# Side-chain swaps in a minibinder against phosphoglycerate mutase

A site that combines a charged, polar pocket with exposed nonpolar side chains and open stretches of backbone poses a mixed chemical problem. A binder has to cover the nonpolar surface while compensating the polar groups from which it strips water. The site considered here belongs to the 2,3-diphosphoglycerate-dependent phosphoglycerate mutase of Bacillales, and its partner is a 75-residue minibinder. All structures and changes in binding come from computational prediction, and none is measured.

Target sequence: MLTIYLVRHGETQSNRENRLQGWKDSPLTDKGIKKAQLLGKRLSKIEFNAVYQSPIERVVKTAEYILSRRNIPTITEENLKEIGFGEWEGMTKEEVREKYKKENDNYWNAPHQYDHRPHKAEGLADFRNRVEDALKRILAENDSGNILIVTHGITIKAILAYIMDLPTEKFWDTPYIFNTSLTVFHWDGERFQFEMVDDTSHFEKDC

Starting binder: MPRDEVFLAAARVLSAFLMSGLYERFDGDLDAMAEEAYRRFGSKFPEVPAEELRRQIRALLEIWAAEGGKVPGLQ

Predicted starting complex, target first:
Amino acid sequence: MLTIYLVRHGETQSNRENRLQGWKDSPLTDKGIKKAQLLGKRLSKIEFNAVYQSPIERVVKTAEYILSRRNIPTITEENLKEIGFGEWEGMTKEEVREKYKKENDNYWNAPHQYDHRPHKAEGLADFRNRVEDALKRILAENDSGNILIVTHGITIKAILAYIMDLPTEKFWDTPYIFNTSLTVFHWDGERFQFEMVDDTSHFEKDC
Amino acid sequence: MPRDEVFLAAARVLSAFLMSGLYERFDGDLDAMAEEAYRRFGSKFPEVPAEELRRQIRALLEIWAAEGGKVPGLQ
Repeated sequence: MLTIYLVRHGETQSNRENRLQGWKDSPLTDKGIKKAQLLGKRLSKIEFNAVYQSPIERVVKTAEYILSRRNIPTITEENLKEIGFGEWEGMTKEEVREKYKKENDNYWNAPHQYDHRPHKAEGLADFRNRVEDALKRILAENDSGNILIVTHGITIKAILAYIMDLPTEKFWDTPYIFNTSLTVFHWDGERFQFEMVDDTSHFEKDC
Repeated sequence: MPRDEVFLAAARVLSAFLMSGLYERFDGDLDAMAEEAYRRFGSKFPEVPAEELRRQIRALLEIWAAEGGKVPGLQ
């Protein structure tokens, strides 16, 4: 049985400013760094076979703060990067709603009809395919034990949509995922089983 | 009811509620937001006891507000 520890990168400046990131990056905030370190403390007793991470710097930095001085094989997986937002990258959510009303409305309300081409973004089907291929490869490379995956919010939703067997029409029926929250699931070669979803109990140590 | 199922249901209700934009009508009233989120989207999960689901939705909204009230799916 393989156990997967799935983590969204820490809060970034763009998150704080309500700006879309996609493949564009911004620094982790002090809060984002602190919560990554708290998660690292929570996971310190887990023996990981490997860490798989998105190539984007906000993820790379989050993984560094989680792992601290631990010497665990770390593999960069290109297909774990966030959905590409194209020209929406750097815009606020309000700016996107105003400038790309139709595309924005479809993205949220009818994702199977979302047209990514006007803003040169990545389509949901291609995005889902590459994330699913990455997950399948990671599962095939690991027979048992524990692995850590550090990635992005919408990428985690794609992983969950795959596990839950959701069509693109229902892509947003996936759970809300907080920055640096912990999702844990098991794979036995045939079925997935959730242990926890979007857990933030390590945040409480700041209180 | 297993905690995993309650948490998963609550996180899905939270996501639907936030993406609907309905939360904006409540001016940060977390109790009113949790009640509306449950009323609108909680029936999708009849296997989860109502009181556990409502409580967990409220707990997630507290975290959401503490984390700056970010809208899902564009981050």

The binder's first helix lies along the target segment from W172 to F178, its fourth helix meets target F178, T200 and F203, and its C-terminal loop reaches toward target R8. Each variant is compared with the reference, meaning the best design up to that point, initially the starting binder.

## Q75S

The binder's terminal Q75, swapped here for serine, rests against target R8 and hydrogen-bonds to it through the main chain. Relative to the reference, Q75S makes the predicted interaction stronger.

The S75 backbone bonds to target R8, H9 and N15, and the residue also bonds to the backbone of Q21 and G22 and touches Q21 and E82. A small polar residue probably settles more easily into this pocket. Elsewhere, binder F7 gains contact with target V197 and D198, while binder D4 leaves target E195. Q75S is carried forward.

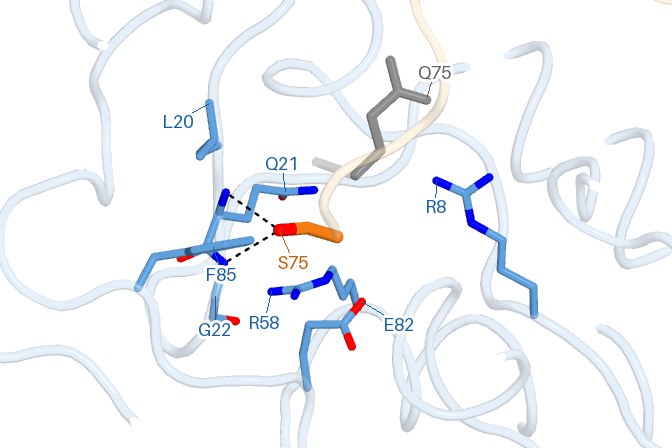
Q75S, with the old side chain in gray, the new one in orange, and target residues including R8, Q21, G22 and E82 in blue. The close-ups each come from a single predicted structure, whose polar contacts are dashed; the text goes by what most predictions agree on, which may be fewer bonds.

## L74K

Lysine replaces binder L74, which nestles among target L20, F85, K93 and W108. The result is predicted to be a far poorer binder than the reference.

No reliable bound arrangement emerges. A plausible cause is the cost of placing a positive charge among nonpolar groups and beside another lysine.

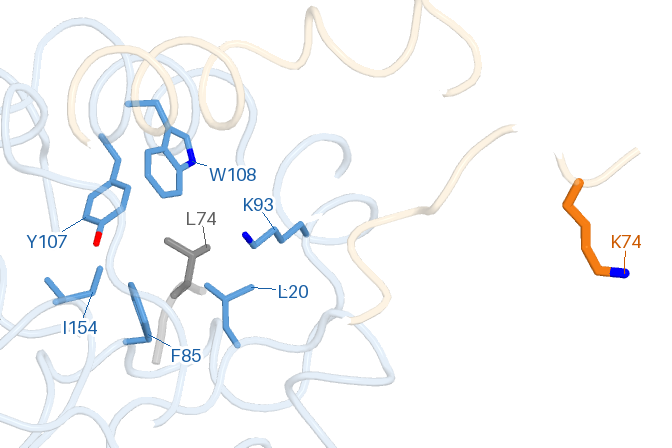
L74K overlaid on the reference pose, with target L20, F85, K93 and W108.

## F7Y/G73E/L74I

In the reference, binder F7 lies on target V197 and D198, binder G73 grazes target R8 and I154, and binder L74 occupies its largely nonpolar niche. F7Y/G73E/L74I has no appreciable effect on predicted binding.

Y7 only brushes target V197 and D199, and E73 lies against target K157. I74 touches target N18, L20 and K93, with main-chain hydrogen bonds to R8 and N15. Gains and losses may cancel, but they cannot be separated, and the reference stands.

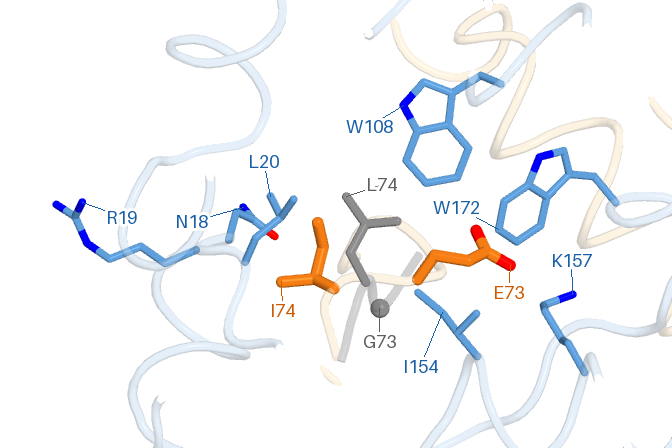
L74I and G73E, with target N18, L20, W108, I154 and K157.

## L18S

Binder L18, in the first helix, leans on target Y176. Incorporating L18S is predicted to reduce affinity sharply.

The variant cannot be placed on the target with confidence. Serine is presumably too short and polar to cover the tyrosine ring as leucine does.

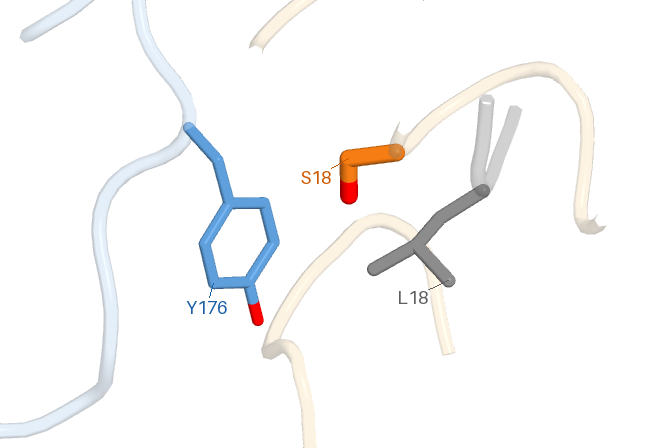
L18S beside target Y176.

## A11D/R12A/S75Q

Binder A11 touches target P175 and shares a backbone hydrogen bond with Y176. Binder R12 lies across target M164 and P175 and bonds to the D173 backbone, while binder S75 holds the polar pocket. Given A11D/R12A/S75Q, the variant is expected to fall far short of the reference.

Its binding geometry is unresolved. Restoring glutamine undoes a favorable swap, aspartate may bury a charge, and alanine lacks arginine's reach, but the loss cannot be apportioned among them.

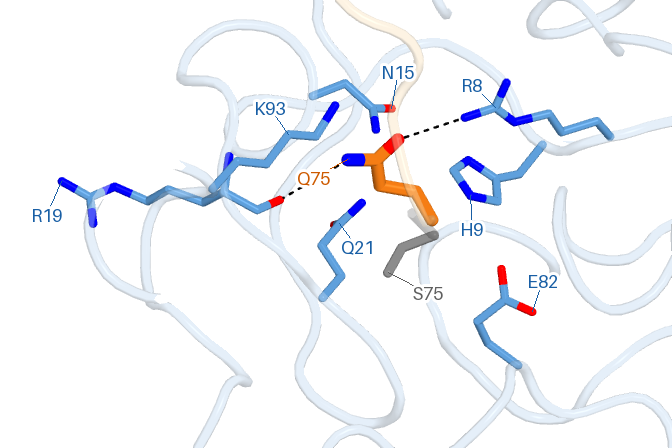
S75Q, with target R8, H9, N15, Q21 and E82.

## E67F

Binder E67, in the fourth helix, forms a salt bridge with target K35, touches F203 and bonds to K31 through its own backbone. E67F renders the binder much less potent in modelled binding.

There is no dependable complex to inspect. Phenylalanine cannot form a salt bridge with target K35, and any contact with F203 apparently fails to compensate.

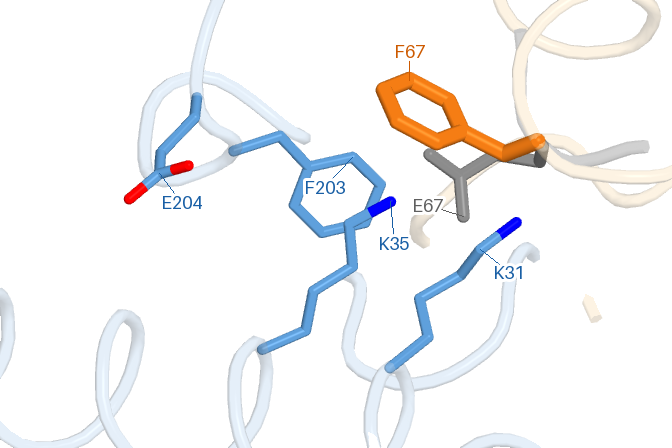
E67F superimposed on the reference pose, with target K31, K35 and F203.

## R12N/K44R/L74N

These swaps affect binder R12, which covers target M164 and P175; binder K44 in the third helix, which just reaches target D173; and binder L74, beside target L20, F85, K93 and W108. Together they make the computed interaction much weaker than that of the reference.

N12 keeps the bond to the target D173 backbone but loses its packing, and R44 gains a salt bridge to D173. N74 trades its former neighbors for hydrogen bonds with target R8 and N15. The added polar contacts seem not to repay the lost nonpolar ones, although no single swap can be blamed.

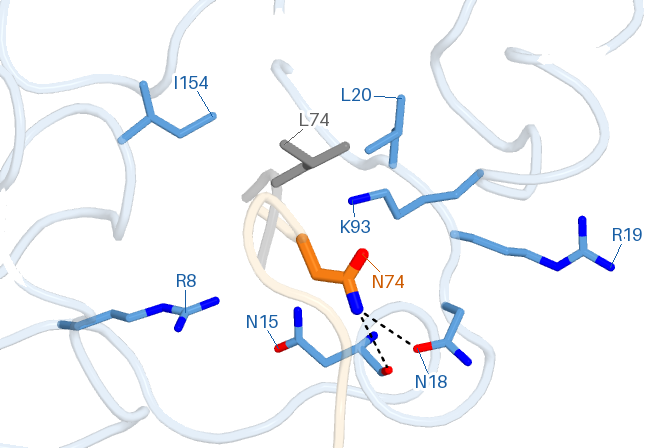
L74N, with target R8, N15, L20 and K93.

## R12Y/E67V/V71Y

Binder R12 covers target M164 and P175, binder E67 pairs with target K35, and binder V71, in the terminal loop, touches target K93. With R12Y/E67V/V71Y, the design is predicted to be a far poorer binder than the reference.

No credible complex is obtained. Loss of the salt bridge would fit the result for E67F, but either tyrosine could contribute.

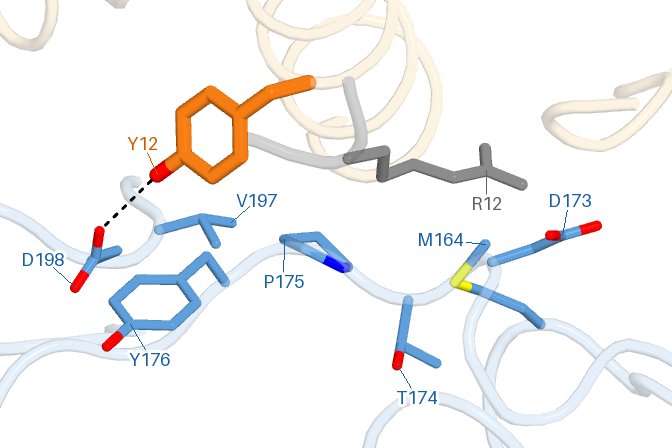
R12Y, with target M164, D173, P175 and Y176.

## S75R

Arginine replaces binder S75, which is hydrogen-bonded to target R8, H9, N15, Q21 and G22. S75R greatly weakens predicted binding.

The variant's position on the target is uncertain. Arginine is probably too bulky for a pocket that prefers serine to glutamine, and it would bring a like charge toward target R8.

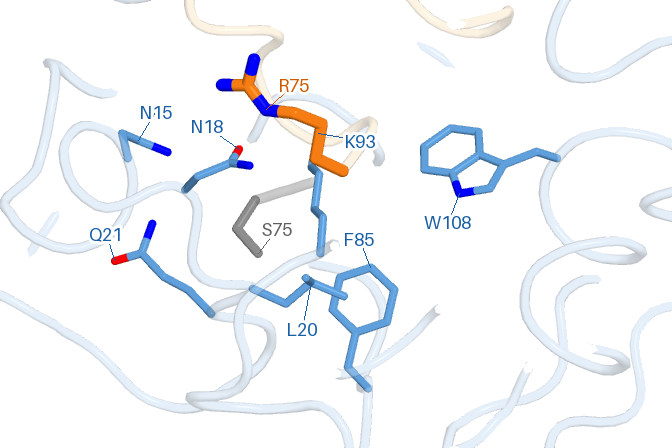
S75R placed on the reference pose, with target N15, L20, Q21 and K93.

## E67R

Binder E67, the salt-bridge partner of target K35, becomes arginine. Incorporating E67R is expected to reduce affinity steeply.

No well-defined pose results. Repulsion from target K31 and K35 is a reasonable explanation and, together with E67F, suggests that the negative charge matters here.

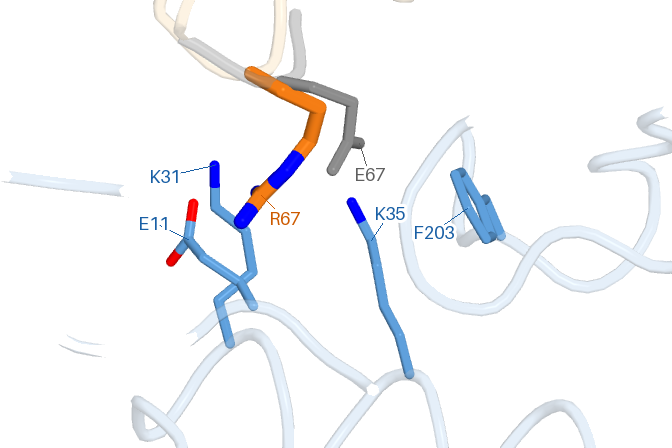
E67R overlaid on the reference pose, with target E11, K31, K35 and F203.

## L8Y

Binder L8 sits in the first helix against target P175 and V197. Given L8Y, the variant is expected to fall far short of the reference in binding.

Y8 keeps those partners and adds target M164, while binder W64 gains contact with target Y176. The contacts therefore do not explain the loss, though the larger ring or its hydroxyl may be costly to accommodate.

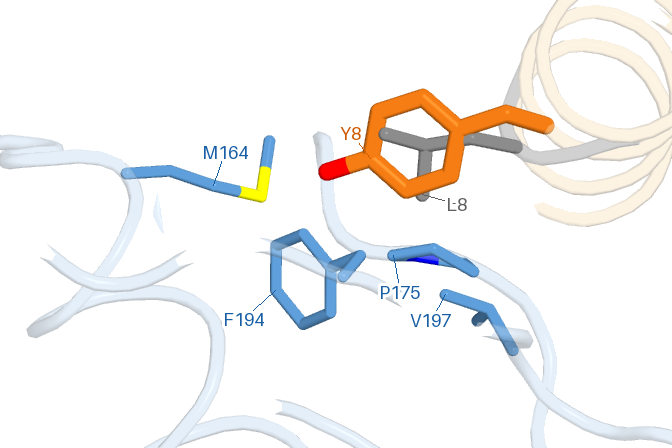
L8Y among target M164, P175, F194 and V197.

## W64Q

Binder W64, in the fourth helix, rests on target F178. W64Q renders the binder far less potent in computed binding.

The prediction settles on no trustworthy complex. Glutamine probably cannot replace the broad aromatic surface, which may also support the binder's own fold.

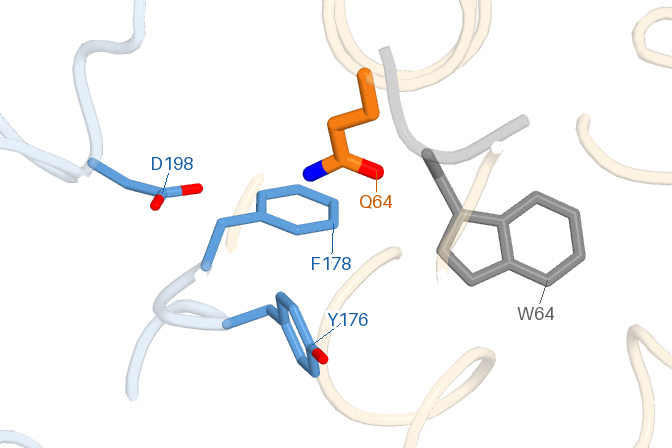
W64Q, with target Y176, F178 and D198.

## L14F

Binder L14, in the first helix, lies against target Y176 and F178. Relative to the reference, L14F makes the predicted interaction neither stronger nor weaker.

F14 meets the same two rings, which suggests that either nonpolar side chain covers them adequately. The reference keeps its leucine.

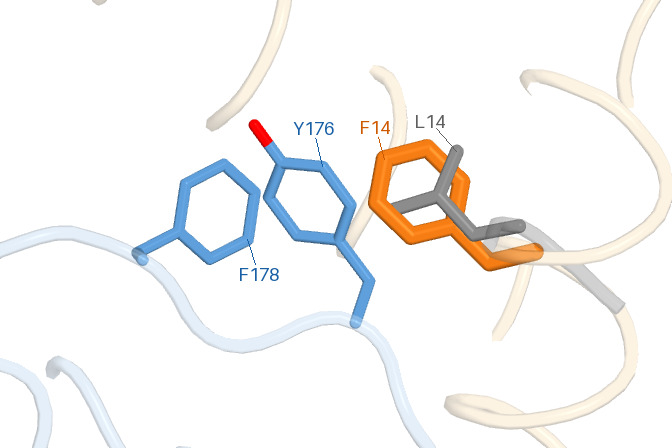
L14F beside target Y176 and F178.

## A11P

Proline replaces binder A11, which touches target P175 and shares a backbone hydrogen bond with Y176. The variant is predicted to be a far better binder than the reference.

P11 retains both contacts, while its neighbors shift. Binder D4 now touches target F194 and bonds to its backbone, binder F7 gains target F194 and loses D198, and binder L8 leaves target P175. Proline usually disturbs a helix, and here it may angle the first turns toward the target strand that carries F194. A11P joins Q75S in the reference.

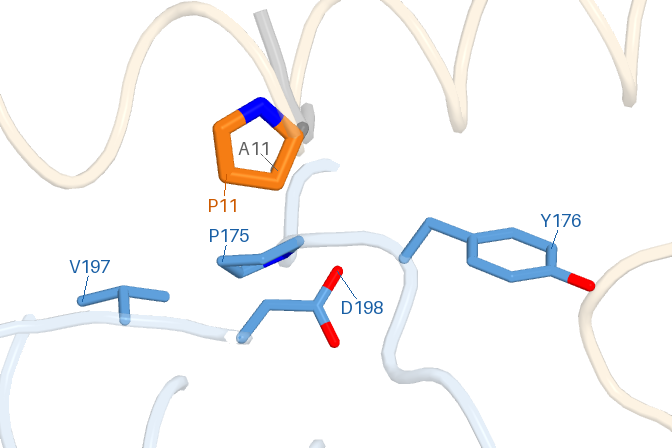
A11P, with target P175, Y176, V197 and D198.

## D4W/F7Q/P11A

Binder D4 meets target F194, binder F7 lies along target F194 to V197, and binder P11, returned here to alanine, contacts target P175 and Y176. D4W/F7Q/P11A improves predicted binding.

W4 keeps the contact and backbone bond with target F194 and extends onto E195. Q7 touches target V197 and hydrogen-bonds to its backbone and to D199, while A11 makes the contacts that proline made. Binder R3 gains a salt bridge with target D199, binder L60 reaches target F178, and binder L8 exchanges target M164 for P175. A broad ring and an amide may suit this partly polar stretch well enough to make proline unnecessary, but no swap is tested alone. All three are carried forward.

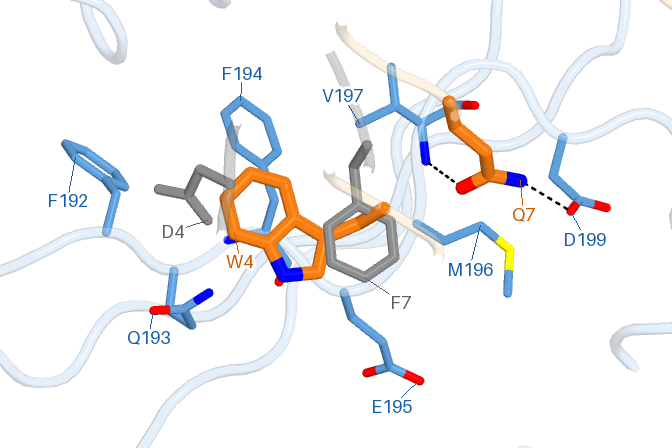
F7Q and D4W, with target F194, E195, V197 and D199.

## L74Y

In the current reference, binder L74 only grazes target R8. Incorporating L74Y is expected to leave affinity essentially unaltered.

Y74 rests against target W108, without evident net benefit. Like isoleucine, tyrosine offers substantial nonpolar surface, which may be why it is tolerated. The swap is not retained.

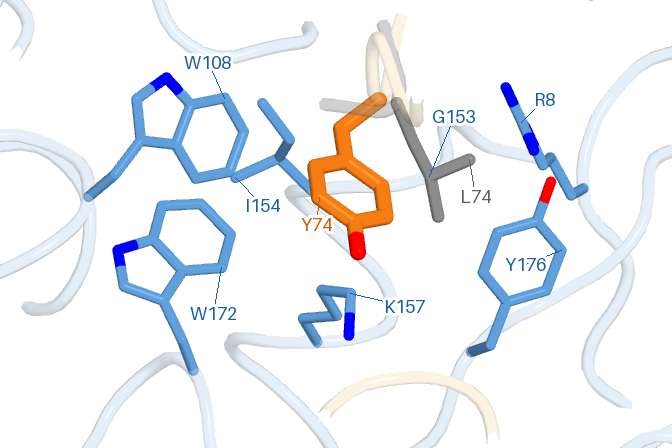
L74Y, with target R8, W108, I154 and W172.

## Final design

The best design overall is the starting binder with D4W/F7Q/Q75S. It is predicted to bind far better than the start, and its interface is modelled with confidence.

Final binder: MPRWEVQLAAARVLSAFLMSGLYERFDGDLDAMAEEAYRRFGSKFPEVPAEELRRQIRALLEIWAAEGGKVPGLS

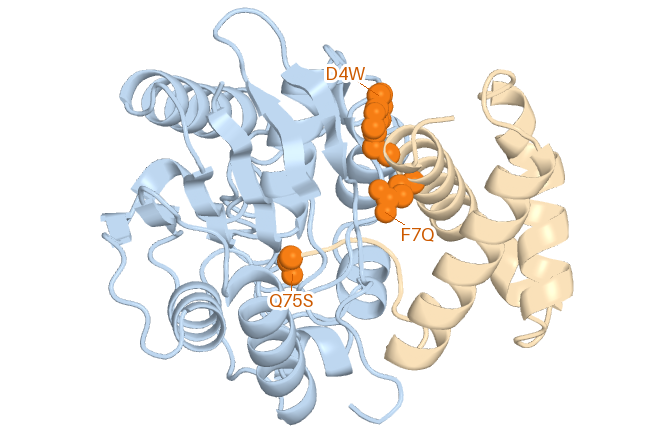
The final complex, with the target in pale blue, the binder in pale orange, and the side chains changed by D4W/F7Q/Q75S as orange spheres.

## What this target wants from a binder

The predictions favor nonpolar cover over target P175, Y176 and F178, supplied chiefly by binder L8, L14, L18 and W64. Position 14 accepts phenylalanine, whereas tyrosine at 8 and polar swaps at 18 or 64 are strongly disfavored. Position 11 works as alanine or proline, with proline preferred alongside D4 and F7. The highest-ranked combination pairs A11 with tryptophan at 4 and glutamine at 7, which engage the target from F194 to D199.

Among the polar contacts, the predictions favor glutamate at binder position 67, facing target K35, and a small serine at 75, in the pocket around target H9 and Q21. Arginine is best avoided at both, as is phenylalanine at 67. Binder position 74 appears to prefer a largely nonpolar side chain: lysine fares badly, as does the variant containing asparagine, although this residue's contacts vary between models.